User: The target is a multidrug transporter from Lachnospiraceae: MDIRKQDWKLFREKVPEWQELYMEKLLKQYIALLSDESSYASKRFWKLDEKIKKDKRTPGVQLQLDKSEMEIDTAHLIMDGAITLDDLSDFSKEFQDTVNSLIERFN

The starting antibody Fv, numbered sequentially along each chain, is: VH: EVQLVESGGGLVQPGGSLRLSCAASGFTISTSKIHWVRQAPGKGLEWVAKIYTGGGTTYYADSVKGRFTISADTSKNTAYLQMNSLRAEDTAVYYCSRRDDGIIVGGFAYWGQGTLVTVSS VL: DIQMTQSPSSLSASVGDRVTITCRASQDIDDLLAWYQQKPGKAPKLLIYSADTLQSGVPSRFSGSRSGTDFTLTISSLQPEDFATYYCQQLYDGPPWTFGQGTKVEIK

The predicted pose of the binder on its target:
Amino acid sequence: MDIRKQDWKLFREKVPEWQELYMEKLLKQYIALLSDESSYASKRFWKLDEKIKKDKRTPGVQLQLDKSEMEIDTAHLIMDGAITLDDLSDFSKEFQDTVNSLIERFN
Amino acid sequence: EVQLVESGGGLVQPGGSLRLSCAASGFTISTSKIHWVRQAPGKGLEWVAKIYTGGGTTYYADSVKGRFTISADTSKNTAYLQMNSLRAEDTAVYYCSRRDDGIIVGGFAYWGQGTLVTVSS
Amino acid sequence: DIQMTQSPSSLSASVGDRVTITCRASQDIDDLLAWYQQKPGKAPKLLIYSADTLQSGVPSRFSGSRSGTDFTLTISSLQPEDFATYYCQQLYDGPPWTFGQGTKVEIK
């Protein structure tokens, strides 16, 4: 049985769910930014533009899924706060250990 | 609108070097995975190289490993393919390509027009 | 490496014909296969991804299917603009993300 094949299938199922929940968090941040009436409307408009541009560059919003980087991409998802290590509980121990090692290396 | 434009192809002698450019617009290469794919005259498509700048990783086909280097300059939103020790069998149209946006395992939806590299004495 | 074997290497057909092209993977690739159309002097155009999902803007006469490691591209009623070379590609695992050798569809 190919353990990494099972992790790859699970990754393809989980990432859409993780991204949807993360984008709900981002939408709340955008609402808060836009509702800050102590800042001029034009300033809020351009801050939102800047923030959306930044967020679009994160794997919690956009990710080209492939098997070769699934552990790296998962490490970035955790480091960005899109998911936590607890979200990996259904993945193999090898996968979880690799992701932990990558997080330590990227810090 | 997503666009990829290759440049830098030309005629070069065996053993020579050439650097191809892939200028991207409509998306940011800093978080993208960019591929080079080549096609020898009258032949099929052959995957050559991939870069993922977000992970700091590069990948090469065995036929080019050690001779070609893929890189990116995120400030110019441009990927490069440095081709050294060129051989006649490297003669091909070189495409840069990118997979579709989103959360699925998409195909290579975006391709440049290609740039011709001819390796001949 | 995952090898992708297309058949036939070429075929002749008339406008209105049903055309079937097959691609076999050397190992299980799940449904992670794409089909491309290429006309002379042009870049490949993505037709199908995930074995059976049409790319946006692709006519519904194109369809894909999977049986195990065998994949099929079908054109239900061939049109004049469909005379081209077709490639499959596995997106399951790389390097390399392997293409089939191509199938040329010619006018009869």
């Amino acid at each position: 049985m190919d353990i990494r094949k099972q992790d790859w299938k699970l990754f393809r199922e989980k990432v859409p769910e993780w991204q949807e929940l993360y984008m709900e968090k981002l939408l709340k941040q955008y609402i808060a930014l836009l509702s800050d009436e102590s800042s001029y409307a034009s300033k809020r408009f351009w801050k939102l533009d800047e923030k959306i541009k930044k967020d679009k560059r994160t794997p919690g919003v956009q990710l080209q899924l492939d098997k070769s980087e699934m552990e790296i991409d998962t490490a970035h998802l955790i480091m960005d706060g899109a998911i936590t290590l607890d979200d990996l509980s259904d993945f193999s121990k090898e996968f979880q250990d690799t992701v932990n090692s990558l997080i330590e290396r990227f810090n | 609108e997503v666009q990829l434009v290759e440049s830098g192809g030309g005629l070069v002698q065996p053993g020579g070097s050439l650097r191809l450019s892939c200028a991207a617009s409509g998306f940011t290469i800093s978080t993208s995975k960019i591929h080079w794919v080549r096609q020898a005259p009258g032949k099929g498509l052959e995957w050559v190289a991939k870069i993922y700048t977000g992970g700091g990783t590069t990948y090469y086909a065995d036929s080019v490993k050690g001779r070609f280097t893929i890189s990116a300059d995120t400030s110019k939103n441009t990927a490069y393919l440095q081709m050294n020790s060129l051989r006649a069998e490297d003669t091909a149209v070189y495409y840069c390509s990118r997979r579709d946006d989103g959360i699925i395992v998409g195909g290579f939806a975006y391709w440049g027009q290609g740039t011709l590299v001819t390796v001949s004495s | 490496d995952i090898q992708m074997t297309q058949s036939p290497s070429s075929l002749s057909a008339s406008v209105g014909d049903r055309v079937t092209i097959t691609c076999r993977a050397s190992q299980d690739i799940d449904d992670l296969l794409a089909w491309y159309q290429q006309k002379p002097g042009k870049a490949p155009k993505l037709l199908i991804y995930s074995a059976d999902t049409l790319q946006s803007g692709v006519p519904s006469r194109f369809s894909g299917s999977r049986s195990g490691t065998d994949f099929t591209l079908t054109i239900s009623s061939l049109q004049p603009e469909d005379f081209a070379t077709y490639y499959c590609q596995q997106l399951y695992d790389g390097p390399p993300w392997t293409f089939g050798q191509g199938t040329k569809v010619e006018i009869k």

Expert: All structures and binding outcomes here are predictions, with no experimental measurements behind them.

User: How does heavy-chain S32N/K33R alter recognition of the target?

Expert: Predicted recognition is essentially unchanged. In CDR-H1, N32 gains a hydrogen bond to target Q64. R33 keeps the lysine's salt bridges to target E69 and D73 but drops its links to Q64 and D66. Gain and loss may cancel, and the starting sequence remains the working design.

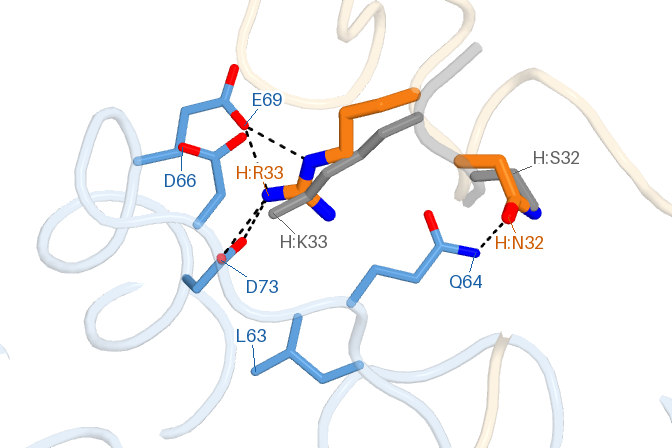
Heavy-chain S32N/K33R near target Q64, D66, E69 and D73, with old side chains gray, new ones orange and target residues blue. Each close-up shows one of several predicted models, with close polar atoms joined by dashes; the description keeps to bonds found in a majority of the models.

User: Should heavy-chain K33L/T57Y be considered a downgrade?

Expert: Yes, a large predicted downgrade, with no reliable binding pose. Leucine cannot replace K33's salt bridges to target D66, E69 and D73, while tyrosine adds bulk where T57 grazes target E69 and I72. Either could be responsible.

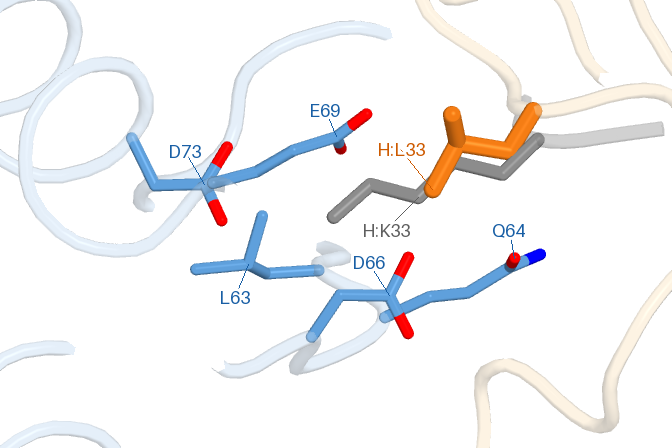
Heavy-chain K33L beside target Q64, D66, E69 and D73.

User: Heavy-chain K33H/R99W would impair recognition. True?

Expert: True, predicted recognition suffers badly, and no dependable complex emerges. K33 and CDR-H3's R99 both form salt bridges with target D66, and R99 also hydrogen-bonds to the target's L65 backbone. Two largely uncharged rings probably suit this acidic patch poorly.

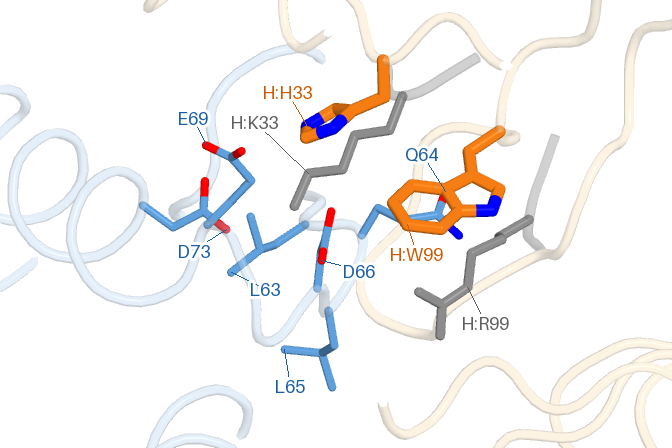
Heavy-chain K33H/R99W with target Q64, L65, D66, E69 and D73.

User: After light-chain D28F/L32S, does the binder attach better?

Expert: No, it is predicted to attach far less well, and its placement becomes uncertain. In CDR-L1, D28 has no stable contact, but L32 rests against target W8 and R12. Small, polar serine plausibly sacrifices that packing.

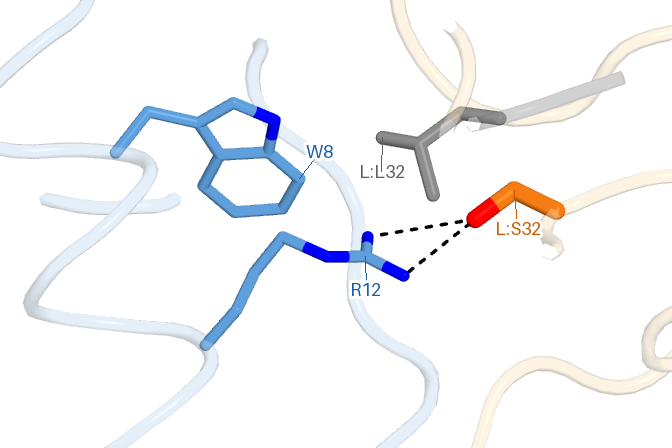
Light-chain L32S beside target W8 and R12.

User: Is heavy-chain Y59W/D101T a help, a hindrance or neither?

Expert: A major hindrance in the prediction, leaving no trustworthy pose. Y59 in CDR-H2 lies against target S68 and E69 and hydrogen-bonds to the latter; tryptophan is larger and lacks its hydroxyl. D101 only brushes target Q62, but its replacement may matter too.

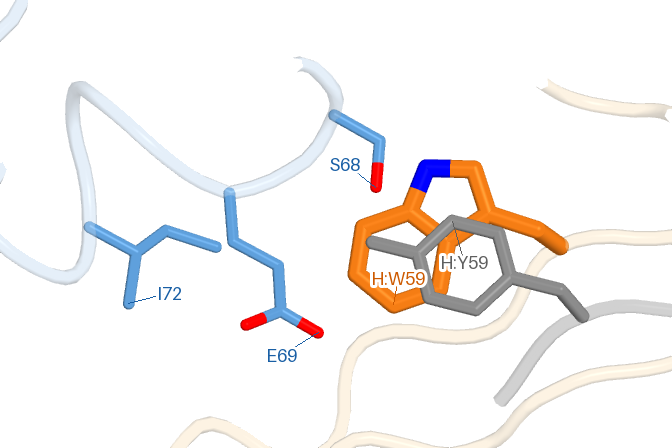
Heavy-chain Y59W near target S68, E69 and I72.

User: Is heavy-chain T58I/I103M an upgrade or a downgrade?

Expert: A predicted upgrade, and both substitutions enter the working design. In CDR-H3, I103 has no lasting contact, whereas M103 packs against target P16, Q19 and E20. Longer, flexible methionine seems able to reach this helix. Position 58 has no steady contact before or after, though an indirect contribution is possible. Elsewhere, heavy-chain Y52 gains packing and a hydrogen bond with target H76, while heavy-chain K33 loses its salt bridges to target D66 and E69.

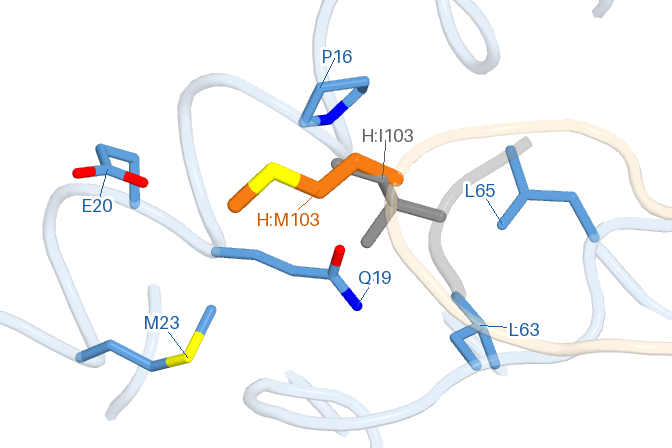
Heavy-chain I103M with target P16, Q19, E20 and M23.

User: What does heavy-chain G55D/R98F do to recognition?

Expert: Predicted recognition worsens sharply, with no settled pose. G55 only skims target I72, H76 and F106, and R98 skims target Q64, so these contacts explain little. The substitutions might instead disturb the shapes of CDR-H2 and CDR-H3.

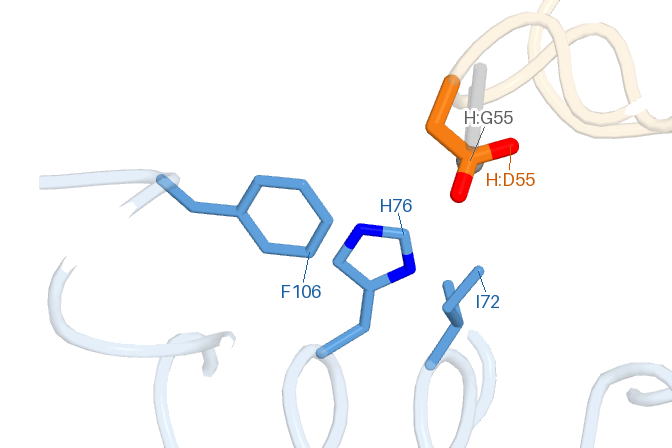
Heavy-chain G55D laid onto the working design's pose, near target I72, H76 and F106.

User: Does heavy-chain Y52M with light-chain D28P count as a downgrade?

Expert: Yes, a steep predicted downgrade. Y52 in CDR-H2 packs against target E69 and H76 and hydrogen-bonds to H76, while methionine, lacking the ring and hydroxyl, hardly reaches them. Heavy-chain K33 also loses some contact with target Q64. Light-chain P28 gives up only a faint contact with target K5, but could alter its loop.

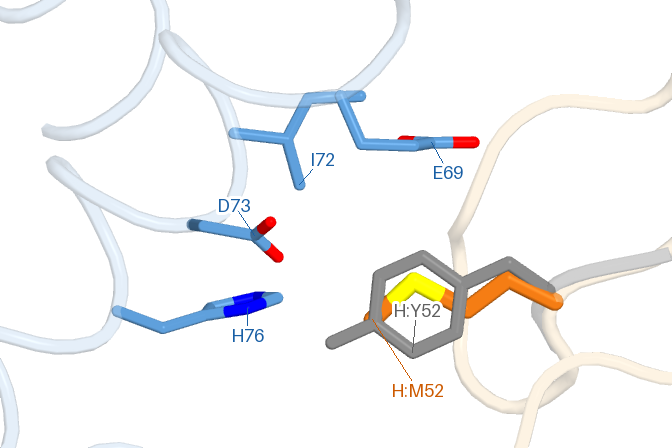
Heavy-chain Y52M beside target E69, I72, D73 and H76.

User: Heavy-chain G54R/I104H would impair recognition. Is that so?

Expert: No, recognition is predicted to improve, and both substitutions join the working design. G54 in CDR-H2 merely grazes target H76; arginine lies against it and forms a salt bridge with target D80. Heavy-chain Y52 trades packing on target H76 for a hydrogen bond to D73. Position 104 only brushes target L65 either way, so the new charge pair is the likelier explanation, though it is not isolated.

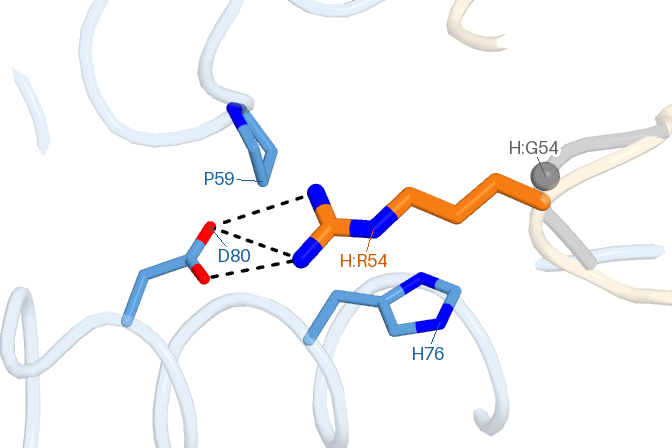
Heavy-chain G54R with target P59, H76 and D80.

User: Does light-chain Y92K/D93N make the binder attach better?

Expert: No, modelled attachment is much poorer, without a convincing pose. In CDR-L3, Y92 packs against target K5 and W8, and D93 forms a salt bridge with target K67. Removing a ring and an acid while adding positive charge near these lysines is probably unfavorable.

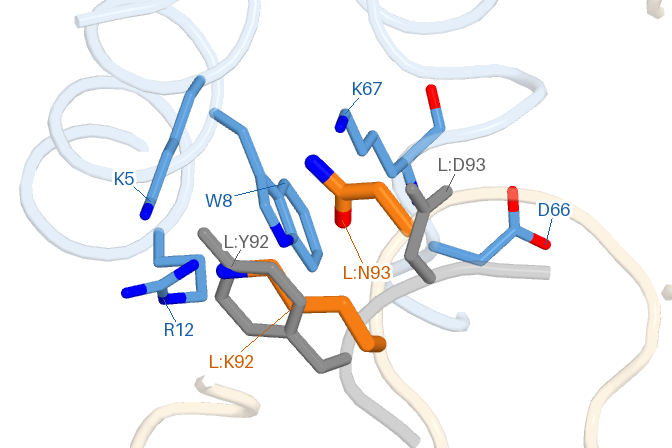
Light-chain Y92K/D93N laid onto the working design's pose, near target K5, W8 and K67.

User: What is your verdict on heavy-chain T31G/D101L: help, hindrance or neither?

Expert: A large predicted hindrance. D101 sits against target Q62, L63 and Q64, and leucine keeps Q62 and Q64. G31 loses threonine's slight touch on target R57, and heavy-chain M103 slips off target E20. These modest changes do not fully explain the drop.

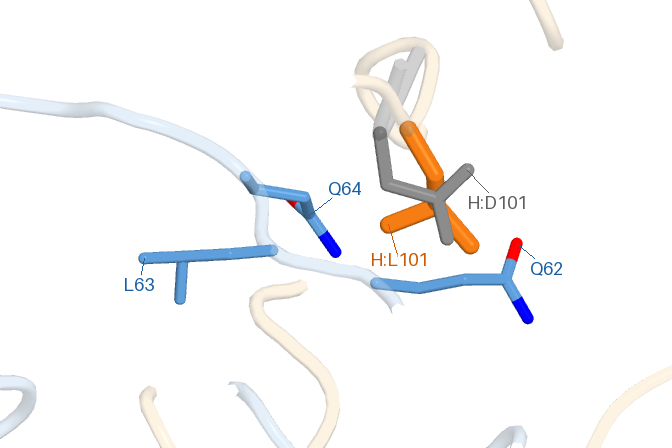
Heavy-chain D101L beside target Q62, L63 and Q64.

User: Heavy-chain K33I with light-chain L32I: upgrade or downgrade?

Expert: A predicted downgrade. Heavy-chain I33 still hydrogen-bonds to target Q64 through its own backbone, but cannot make lysine's salt bridges to target D66 and D73. Light-chain I32 keeps target R12 but loses W8, and heavy-chain R54 loses its bridge to target D80. Both substitutions may contribute.

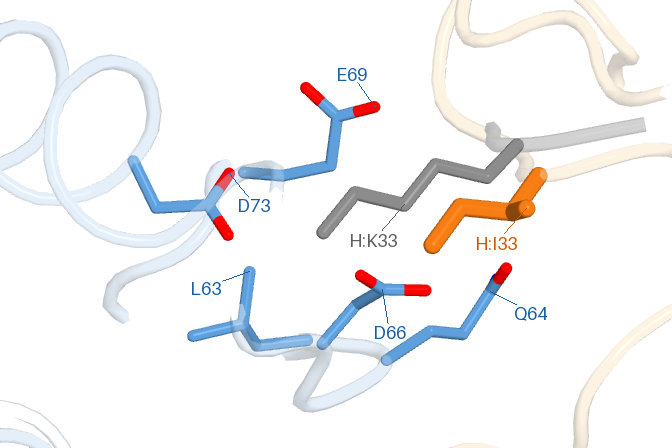
Heavy-chain K33I near target Q64, D66, E69 and D73.

User: How does recognition change with heavy-chain S32P/G102T?

Expert: It is predicted to worsen. Neither position makes more than glancing contact before or after. Heavy-chain H104 gains contacts with target P16 and Q19, but hydrogen bonds from the heavy-chain K33 backbone to target Q64 and from heavy-chain K50 to target S68 disappear. Proline may be distorting the neighboring backbone.

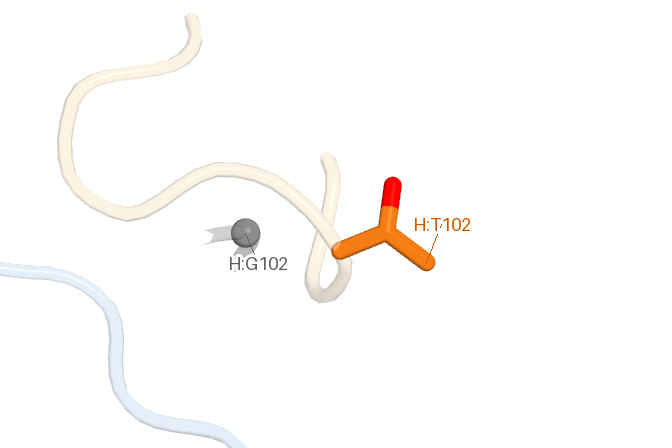
Heavy-chain G102T, with no target residue close enough to show.

User: Would heavy-chain R99T/M103V be a downgrade from the working design?

Expert: Yes, a computed downgrade. T99 hydrogen-bonds to target Q64 but loses arginine's bond to the L65 backbone. V103 retains target P16 but not Q19 or E20, and heavy-chain K33 loses its bridge to target D73. Both replacements may simply be too short.

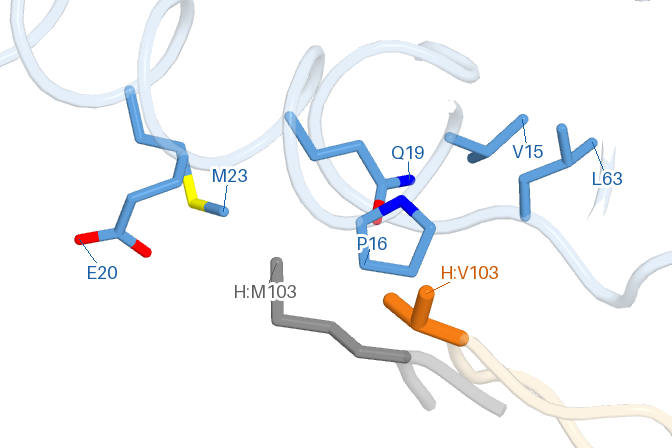
Heavy-chain M103V with target P16, Q19, E20 and M23.

User: Heavy-chain T57N/M103H would impair recognition. True?

Expert: Not true; predicted recognition holds about steady. N57 keeps threonine's contacts with target E69 and adds a backbone hydrogen bond to it. H103 covers target P16 and Q19 but misses E20. These shifts may offset each other, and neither substitution is carried forward.

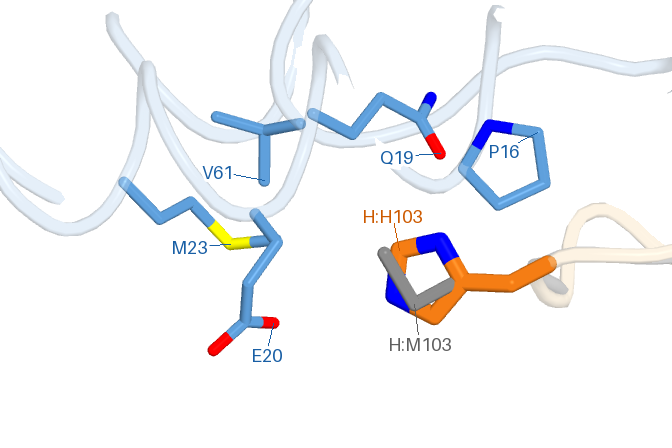
Heavy-chain M103H near target P16, Q19, E20 and M23.

User: Is attachment better with heavy-chain Y59L and light-chain L32I?

Expert: No, it is expected to be weaker. Heavy-chain L59 scarcely meets target S68, losing tyrosine's packing and hydrogen bond to that backbone. As in its earlier round, light-chain I32 loses target W8, suggesting that side-chain shape matters here as well as hydrophobicity.

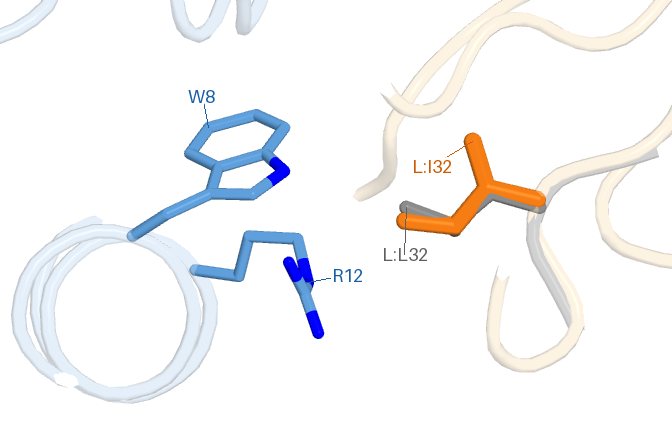
Light-chain L32I beside target W8 and R12.

User: Does heavy-chain Y52N with light-chain Y92V help, hinder or do neither?

Expert: It greatly hinders predicted binding. Heavy-chain N52 packs against and hydrogen-bonds to target E69, but loses tyrosine's contacts with I72 and D73. Light-chain V92 gives up packing on target K5 and W8 and the backbone hydrogen bond to W8. Smaller side chains apparently cannot cover what the rings do, though their separate costs are unknown.

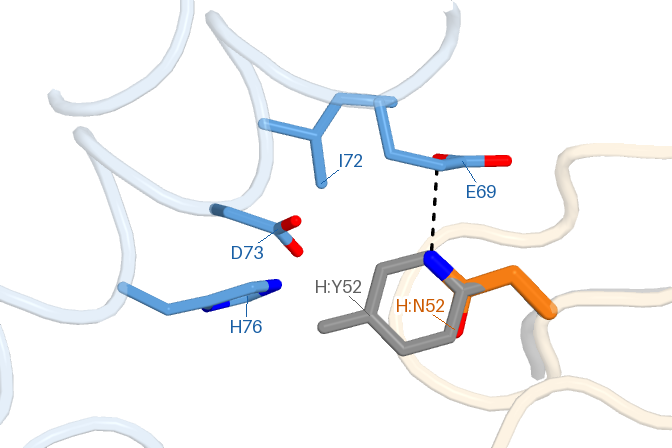
Heavy-chain Y52N with target E69, I72, D73 and H76.

User: Is heavy-chain K33R with light-chain P95V an upgrade or a downgrade?

Expert: A predicted downgrade. Heavy-chain R33 pairs with target E69 and D73, but loses lysine's bridge to D66 and hydrogen bond to the Q64 backbone. Light-chain position 95 only grazes target S68 either way. K33R is tolerated alongside S32N in the first round, so its effect may depend on the surrounding sequence, or P95V may carry the cost.

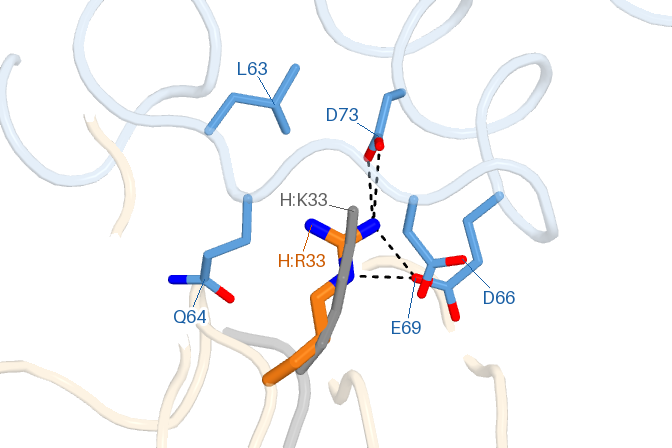
Heavy-chain K33R near target Q64, D66, E69 and D73.

User: Which design comes out best overall?

Expert: The working design with heavy-chain G54R/T58I/I103M/I104H, which has a confidently modelled interface and is predicted to bind far better than the start: VH: EVQLVESGGGLVQPGGSLRLSCAASGFTISTSKIHWVRQAPGKGLEWVAKIYTRGGTIYYADSVKGRFTISADTSKNTAYLQMNSLRAEDTAVYYCSRRDDGMHVGGFAYWGQGTLVTVSS VL: DIQMTQSPSSLSASVGDRVTITCRASQDIDDLLAWYQQKPGKAPKLLIYSADTLQSGVPSRFSGSRSGTDFTLTISSLQPEDFATYYCQQLYDGPPWTFGQGTKVEIK

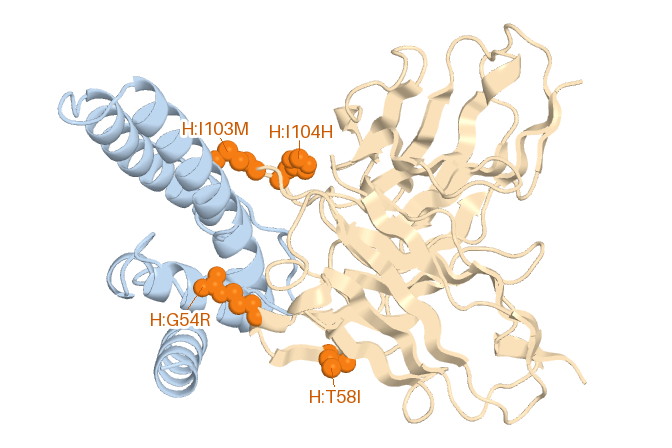
The final complex, with the target pale blue, the binder pale orange and side chains that differ from the start as orange spheres.

User: What does this target want from a binder?

Expert: The predictions favor positive charge and hydrogen bonding along the target's acidic stretch: heavy-chain K33 and K50 around target D66, E69 and D73, heavy-chain R54 reaching target D80, and heavy-chain R99 at the target's L65 backbone. Heavy-chain Y52 and Y59 add aromatic packing and hydrogen bonds nearby, and heavy-chain D101 fits against the target's Q62 to Q64 loop. Heavy-chain position 103 appears to need enough reach for target P16 and Q19, as methionine or possibly histidine provides.

On the light chain, they favor L32 and aromatic Y92 against target W8, and acidic D30 and D93 opposite target R12 and K67.

They argue against neutralizing heavy-chain K33 or R99, replacing the contacting tyrosines, reshaping light-chain L32, or introducing loop prolines. Because every round pairs two substitutions, these single-position preferences remain inferences.